The target is a DUF1330 domain-containing protein from Rhodobacterales.

Target sequence: MAVTVLALTTLHPGGDAALQTYLDVVGPLMESAGARLVSRHAVARVLAGDGPARYVSLVSYPSEAAVREVFESPAYLALSSVKAAAFSHYEVSLLDRMV

Starting nanobody, numbered sequentially along the chain: EVKLVESGGGLVQPGGSLRLSCAASGSFSMLDEMGWYRQTPGKQRDLVADINNDGSTKYGDSVKGRFTISRDNTKNTVYLQMNSLKPEDTAVYYCYGEYFGELKYWGQGTQVTVSS

Predicted starting complex, target first:
Amino acid sequence: MAVTVLALTTLHPGGDAALQTYLDVVGPLMESAGARLVSRHAVARVLAGDGPARYVSLVSYPSEAAVREVFESPAYLALSSVKAAAFSHYEVSLLDRMV
Amino acid sequence: EVKLVESGGGLVQPGGSLRLSCAASGSFSMLDEMGWYRQTPGKQRDLVADINNDGSTKYGDSVKGRFTISRDNTKNTVYLQMNSLKPEDTAVYYCYGEYFGELKYWGQGTQVTVSS
């Protein structure tokens, strides 16, 4: 059963090298797991509240197990300092369909 | 790292056709956008065509109706079909790709020459 992952991200100013390092690790993991980008949008203007982040991304995975293959992998878990250098805001959530 | 490799350029007579290809390879090839820019000597790169991962497209005004961009996500390849070529289409054509609106990748460019 396909599942959707929400990513809320803001890029760290001057963090392009760290972002490339992150993608060099996470890109192959996501492709191997069958991840497919559904959409990515930049937040143009916050209409109410504090705003979620600069970018809102939806990524489809073929199953929840495929999501765990990425986010529980040793390679992903080793990226803490790379993520901190690449992103000033980074949140990733598994989504459910609404009833 | 992402690498973009172009092919299909060359010399063609006015009114002719060419098909450009650009394959993305490397550690991450799920790019948000892929497309083509072109540049003549002494000028900035101009948008020719762009295609998003969802299949939506944009075209430069001077090529609309004559050029068609398409994308094969299973091969991570973008194509540009160029019909009814004119001498003003002569340029170096660069494949580009983009991730997160910030990381941009460029090919080395391929020469297209339209001359009688």
């Amino acid at each position: 059963m396909a599942v959707t992952v929400l990513a809320l991200t803001t890029l760290h100013p001057g963090g392009d090298a760290a972002l490339q390092t992150y993608l060099d690790v996470v890109g192959p993991l996501m492709e191997s797991a069958g991840a497919r980008l559904v959409s990515r949008h930049a937040v143009a203007r916050v209409l109410a509240g504090d705003g979620p982040a600069r970018y809102v991304s939806l990524v489809s995975y073929p199953s929840e197990a495929a999501v765990r293959e990425v986010f529980e992998s040793p390679a992903y878990l080793a990226l803490s300092s790379v993520k901190a250098a690449a992103f000033s805001h980074y949140e990733v959530s598994l989504l459910d369909r609404m009833v | 790292e992402v690498k973009l490799v172009e092919s299909g350029g060359g010399l063609v007579q006015p009114g002719g056709s060419l098909r450009l290809s650009c394959a993305a390879s490397g550690s991450f090839s799920m790019l948000d956008e892929m497309g083509w820019y072109r540049q003549t000597p002494g000028k900035q790169r101009d948008l020719v065509a762009d295609i998003n991962n969802d299949g939506s497209t944009k075209y430069g005004d001077s090529v609309k109706g004559r050029f068609t961009i398409s994308r094969d996500n299973t091969k991570n390849t973008v194509y540009l079909q160029m019909n009814s070529l004119k001498p003003e289409d002569t340029a170096v054509y660069y494949c580009y790709g983009e991730y997160f609106g910030e990381l941009k990748y460029w090919g080395q460019g391929t020469q297209v020459t339209v001359s009688s």

Every structure and outcome here is a computed prediction, and nothing has been measured.

## Round 1: S27H+F100A

The binder's Ser27, in CDR1, hydrogen-bonds to target Asp24 and touches Pro28. Its Phe100, in CDR3, lies against target Leu11, Leu19, Arg40, Tyr55 and Phe87. Computed binding holds about level after both mutations, and the starting design is kept.

His27 shifts to target Leu23 and Gly27, while Ala100 retains a backbone hydrogen bond to target Tyr55. The phenyl ring may be dispensable, although new contacts elsewhere could mask its loss.

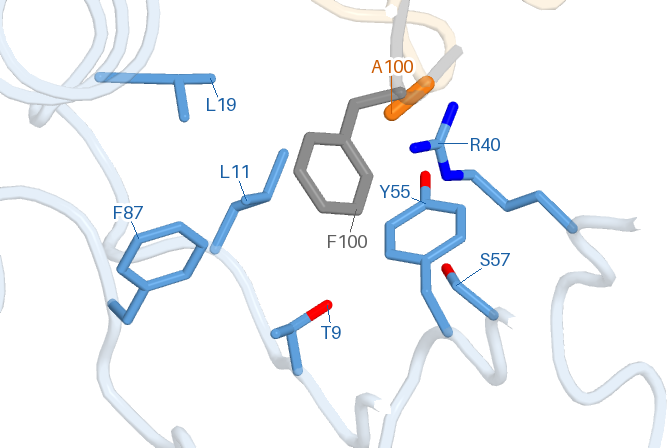
F100A, with the old side chain in gray, the new one in orange, and target residues including Leu11, Arg40 and Tyr55 in blue. Throughout, dashed lines are the polar contacts of just the one model drawn; a bond that most other predictions lack is treated as absent in the text.

## Round 2: D32L+Y99A

Binder Asp32, in CDR1, forms a salt bridge with target Arg40. Binder Tyr99, in CDR3, hydrogen-bonds to the same arginine and touches target Leu23. The modelled interface deteriorates, and the pair is dropped.

No reliable binding arrangement emerges. Depriving Arg40 of polar partners is a plausible cause, but the mutations' effects cannot be separated.

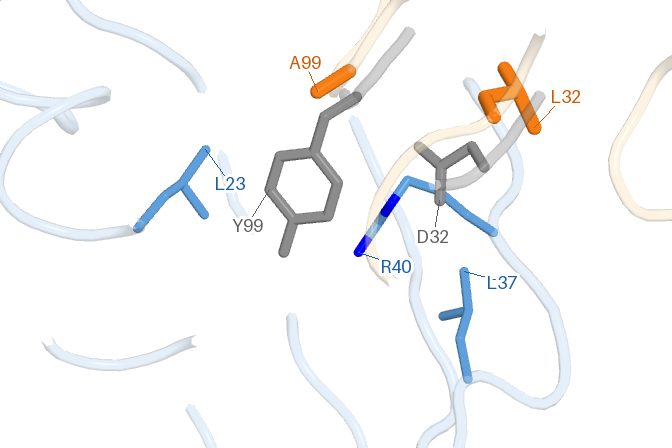
D32L+Y99A near target Leu23, Leu37 and Arg40.

## Round 3: E102R

Glu102, in the binder's CDR3, touches target Leu11 and sits close to Asp16, another negative charge. The mutation is computed to be favorable and gives the best design so far.

Arg102 keeps the Leu11 contact, forms a salt bridge with Asp16 and hydrogen-bonds to the backbone of target His12. The gain could come from these bonds or simply from ending the repulsion.

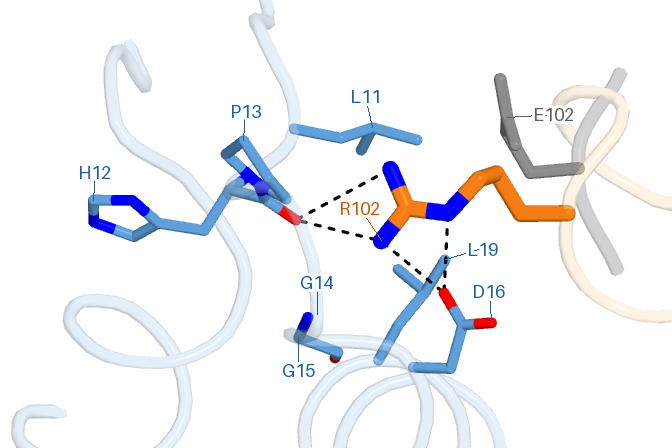
E102R beside target Leu11, His12 and Asp16.

## Round 4: F28Y+M30W+Y99V

In CDR1, Phe28 grazes target Glu31, and the binder's Met30 meets the target's own Met30. Binder Tyr99 now rests on target Leu19 and Leu23. Computed binding goes up, and all three mutations are carried forward.

Tyr28 lies against target Leu23 and Met30 and hydrogen-bonds to Arg40. Trp30 spreads across target Met30, Ala35, Arg36, Leu37 and Val59, whereas Val99 makes only glancing contact. The new rings probably cover this largely nonpolar surface better, though no single mutation can take the credit.

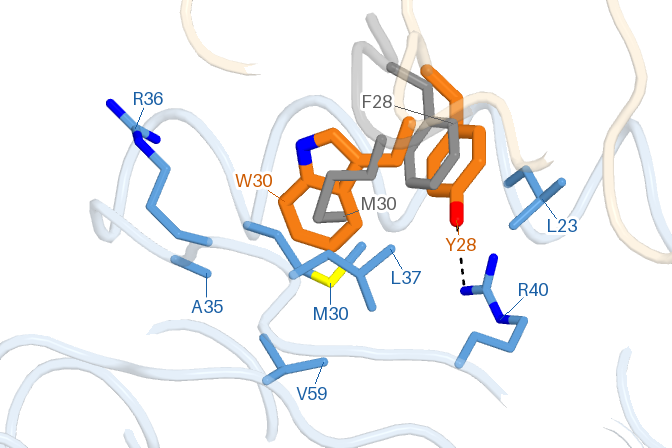
F28Y+M30W among target Leu23, Met30, Leu37, Arg40 and Val59.

## Round 5: N53Y

Asn53, in the binder's CDR2, only brushes Leu37 on a target strand. With tyrosine, the modelled interface improves, and the mutation joins the best design so far.

Tyr53 rests against Leu37 and hydrogen-bonds to its backbone. The longer side chain seems to span a gap that asparagine bridges poorly.

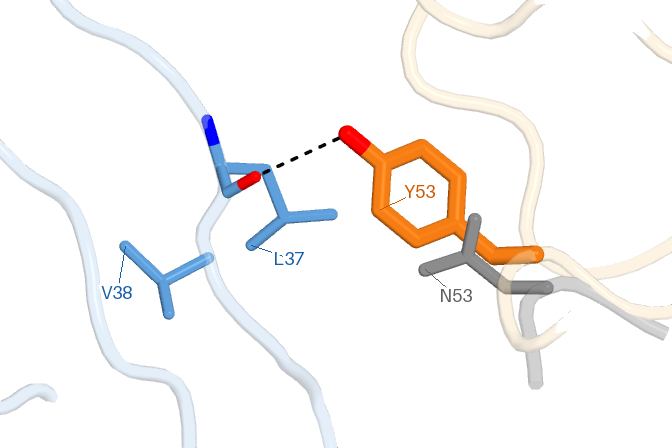
N53Y next to target Leu37 and Val38.

## Round 6: Y28P+R102K+L103G

Binder Tyr28 bonds to target Arg40, and binder Arg102 to target His12 and Asp16. Leu103, in CDR3, lies along a target helix at Asp16, Leu19 and Gln20. Computed binding goes down sharply, so the set is discarded.

The prediction no longer settles on a dependable complex. Lysine preserves the charge, but proline and glycine remove bulk and alter backbone flexibility, which may unsettle both loops.

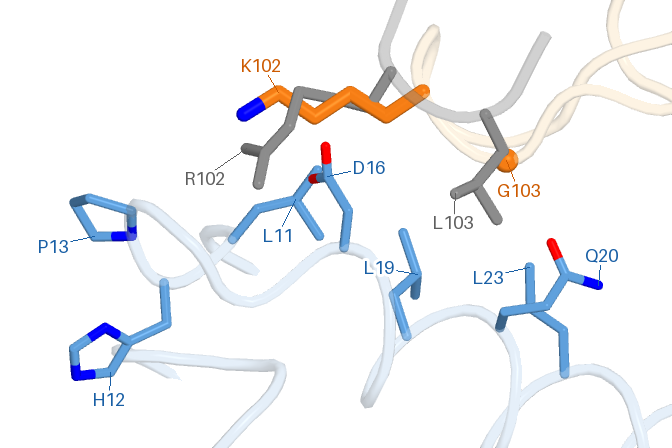
R102K+L103G with target His12, Asp16, Leu19 and Gln20.

## Round 7: L103Q

Glutamine puts a polar side chain where binder Leu103 meets target Asp16, Leu19 and Gln20. The exchange is computed to be unfavorable, and leucine stays.

Gln103 still touches Asp16 and Leu19, and adds hydrogen bonds to Gln20 and the Asp16 backbone. These presumably fail to repay the cost of taking an amide out of water and giving up leucine's hydrophobic contact.

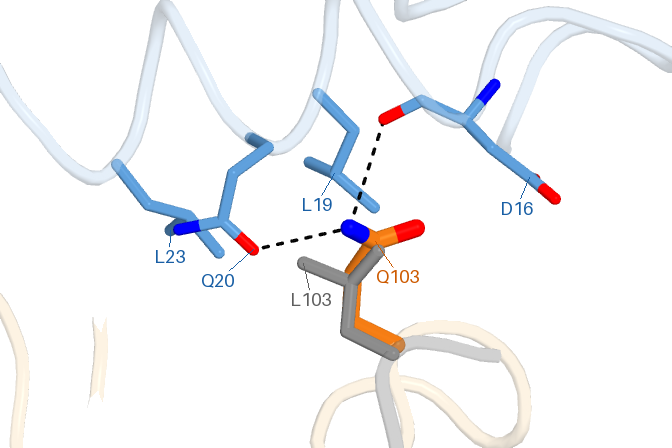
L103Q against target Asp16, Leu19, Gln20 and Leu23.

## Round 8: W30D

Binder Trp30 covers the target patch around Met30, Leu37 and Val59. When aspartate replaces it, the modelled interface deteriorates, so tryptophan is retained.

Asp30 scarcely reaches Leu37, and binder Tyr28 loses touch with target Met30. A short, charged side chain appears ill suited to this hydrophobic patch, and the indole may also help position Tyr28.

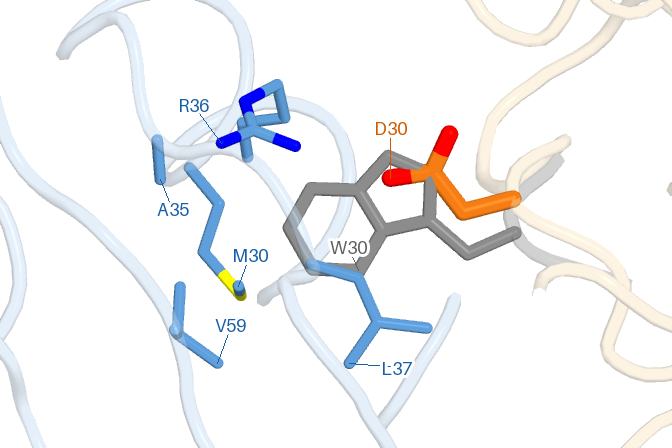
W30D facing target Met30, Ala35, Arg36, Leu37 and Val59.

## Round 9: Y28M+Y53R+F100L

Three aromatic binder residues change: Tyr28 on target Leu23, Met30 and Arg40; Tyr53 on target Leu37; and Phe100 on target Leu11, Arg40 and Tyr55. The combination is computed to be strongly unfavorable and is set aside.

Met28 finds no lasting contact, Arg53 loses the bond to the Leu37 backbone, and binder Ser27 lets go of target Asp24. Leu100 keeps phenylalanine's contacts, which suggests that the lost tyrosines matter more.

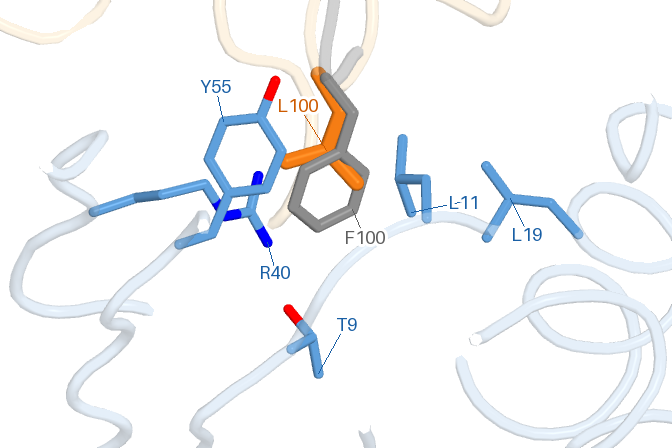
F100L amid target Leu11, Leu19, Arg40 and Tyr55.

## Round 10: S27K+Y53S+R102F

The binder's Ser27, Tyr53 and Arg102 hydrogen-bond to target Asp24, Leu37 and His12, respectively, and Arg102 also pairs with target Asp16. The modelled interface deteriorates greatly, and the best design so far stands.

Lys27 touches target Asp24 and Pro28 without a hydrogen bond, and Ser53 makes no stable contact. Phe102 lies against target Leu11, Gly15, Asp16 and Leu19 but lacks arginine's polar bonds. Any of these losses could contribute.

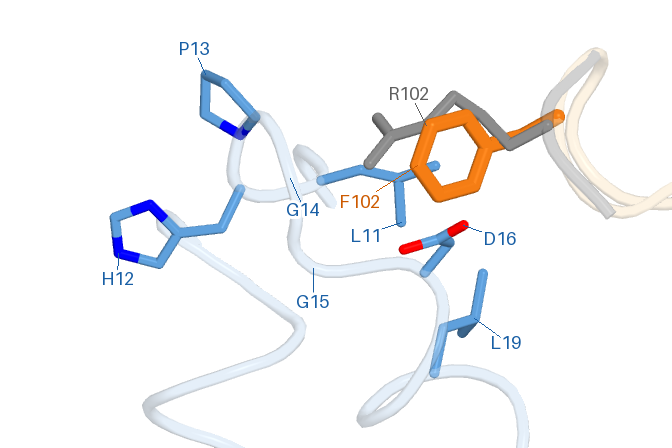
R102F near target Leu11, Gly15, Asp16 and Leu19.

## Round 11: R102A

Alanine removes the binder side chain that bonds to target His12 and Asp16. Computed binding is essentially unchanged, and Arg102 is kept.

Ala102 only skims target Leu11, Asp16 and Leu19. Since the salt bridge can go at little cost, the gain from E102R probably comes mainly from removing glutamate's repulsion.

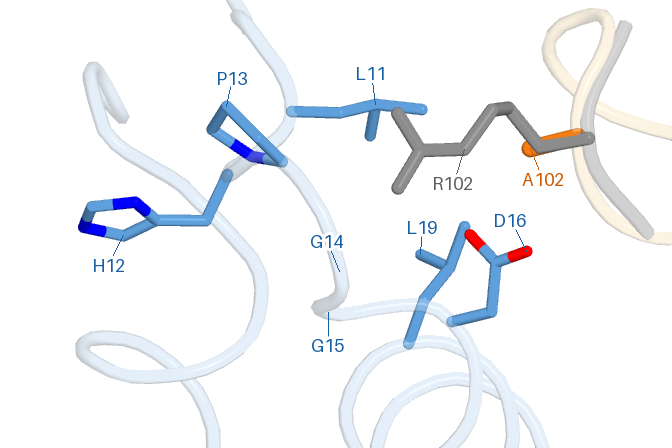
R102A beside target Leu11, His12, Asp16 and Leu19.

## Round 12: V99E

Binder Val99 makes light contact with target Leu23 and Arg40. With glutamate there, computed binding goes down steeply, and valine remains.

Glu99 grazes Leu23 and forms no salt bridge with Arg40. Meanwhile, binder Tyr28 picks up target Gly27 but loses target Met30 and its bond to Arg40. An unpaired charge may be costly here and may disturb the tyrosine.

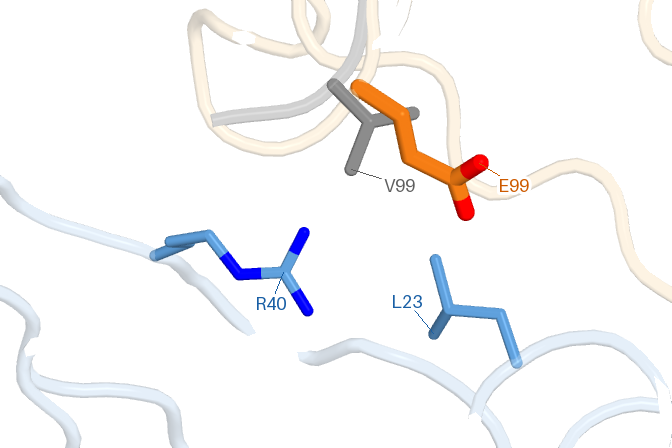
V99E with target Leu23 and Arg40.

## Round 13: F100L

Binder Phe100, which touches target Leu11, Arg40 and Tyr55, now changes alone. The mutation is computed to be roughly neutral, and phenylalanine stays.

Leu100 preserves those contacts and the backbone bond to Tyr55, and also reaches target Leu19. Aromaticity seems unnecessary here, which further implicates the other mutations of round 9.

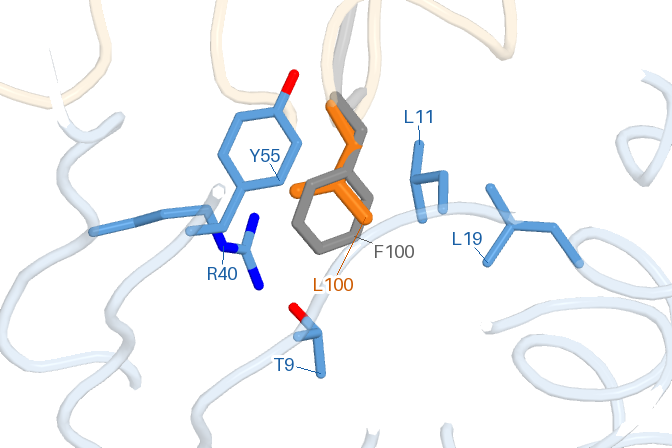
F100L surrounded by target Thr9, Leu11, Leu19, Arg40 and Tyr55.

## Round 14: S27K+S29T

In the binder's CDR1, Ser27 hydrogen-bonds to target Asp24 and touches Pro28, while Ser29 has no consistent partner. The modelled interface improves, and both mutations enter the best design so far.

Lys27 lies on Asp24 and Pro28 without the hydrogen bond, and Thr29 remains unengaged. Binder Tyr28 gains contact with target Gly27, and binder Asp32 with target Arg40. The loop may sit better, or lysine's charge may suit Asp24, but the contacts give no clear explanation.

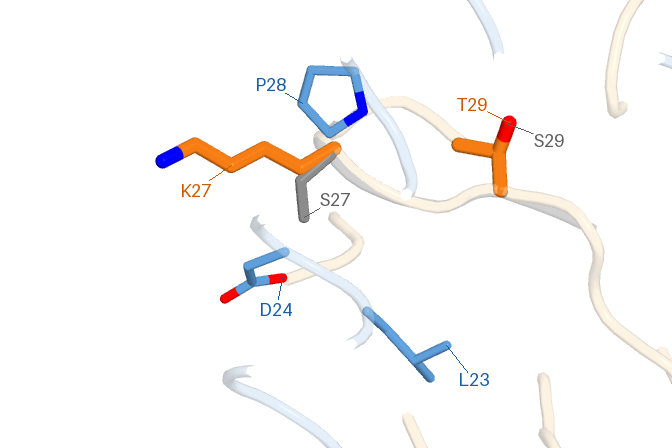
S27K+S29T near target Leu23, Asp24 and Pro28.

## Round 15: Y28T

Binder Tyr28 rests on target Leu23, Gly27 and Met30 while hydrogen-bonding to Arg40. Threonine is computed to be unfavorable and is not adopted.

Thr28 only brushes the helix, although binder Thr29 now reaches target Leu23. Threonine keeps a hydroxyl but is apparently too short to cover the helix and reach Arg40.

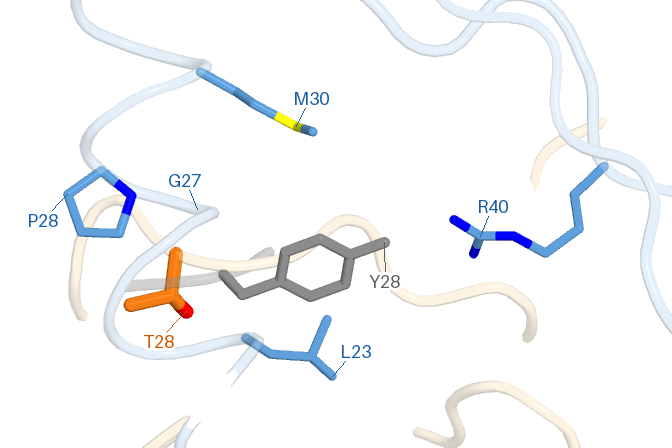
Y28T among target Leu23, Gly27, Met30 and Arg40.

## Round 16: K27L+R102M+L103N

Binder Lys27 lies by target Asp24 and Pro28, while binder Arg102 and Leu103 engage the region around target Asp16. Computed binding goes far down, leaving the best design so far in place.

No trustworthy complex is predicted, so contacts cannot explain the drop. A polar residue at 103 may hurt as in round 7, perhaps compounded by the loss of positive charges near the target's aspartates.

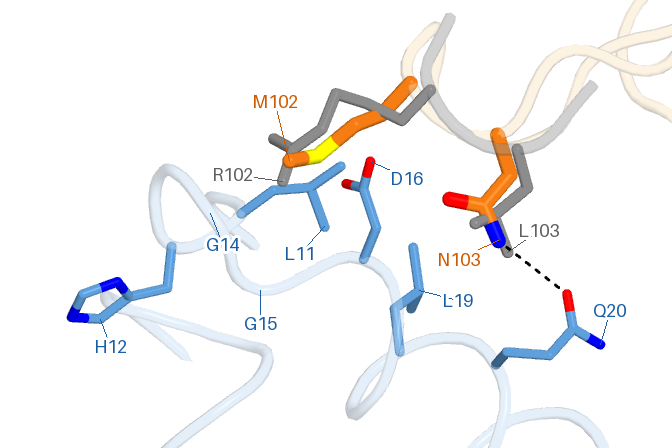
R102M+L103N alongside target Leu11, Asp16, Leu19 and Gln20.

## Round 17: F100Y

This mutation adds a hydroxyl to the binder ring that meets target Leu11, Leu19, Arg40 and Tyr55. The modelled interface fares about the same, and Phe100 is retained.

Tyr100 has the same neighbors and the same backbone bond to Tyr55. Its hydroxyl appears to be accommodated without adding anything.

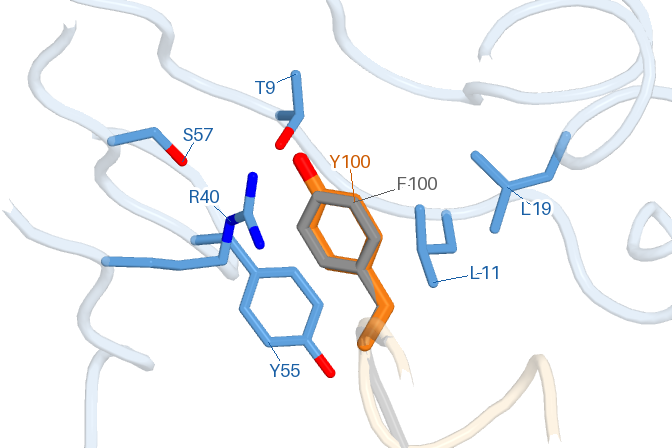
F100Y with target Leu11, Leu19, Arg40, Tyr55 and Ser57.

## The final design and what the predictions favor

The best design overall comes from round 14 and carries S27K+F28Y+S29T+M30W+N53Y+Y99V+E102R. Its computed binding is far better than the starting design's, and its interface is predicted with confidence.

Final sequence: EVKLVESGGGLVQPGGSLRLSCAASGKYTWLDEMGWYRQTPGKQRDLVADINYDGSTKYGDSVKGRFTISRDNTKNTVYLQMNSLKPEDTAVYYCYGEVFGRLKYWGQGTQVTVSS

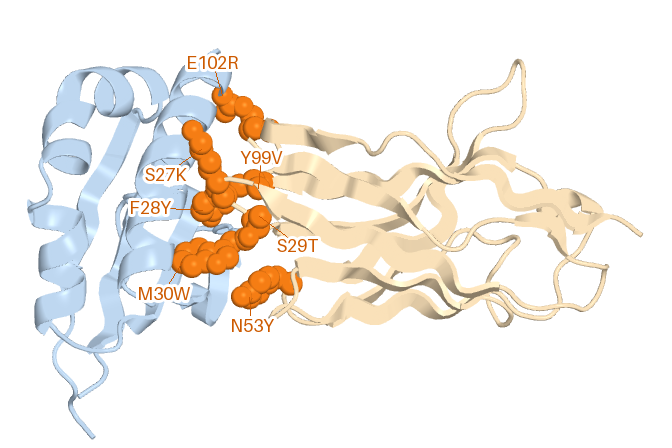
The whole final complex, with the target in pale blue, the binder in pale orange, and side chains that differ from the start as orange spheres.

The predictions favor large aromatic side chains at binder positions 28, 30 and 53: a tyrosine linking the target's helical face to Arg40, a tryptophan over target Met30, Leu37 and Val59, and a tyrosine reaching the Leu37 backbone. They also favor hydrophobic Leu103 against target Leu19. Binder Lys27 and Thr29 are supported only as a pair, and binder Asp32 keeps a salt bridge to target Arg40 but is never changed alone.

Binder position 100 accepts phenylalanine, leucine or tyrosine, each preserving the backbone bond to target Tyr55, and position 102 does about equally well with arginine or alanine. The predictions argue against acidic side chains at binder positions 30, 99 and 102, a small residue at 28, and a polar replacement for Leu103, even one that adds hydrogen bonds.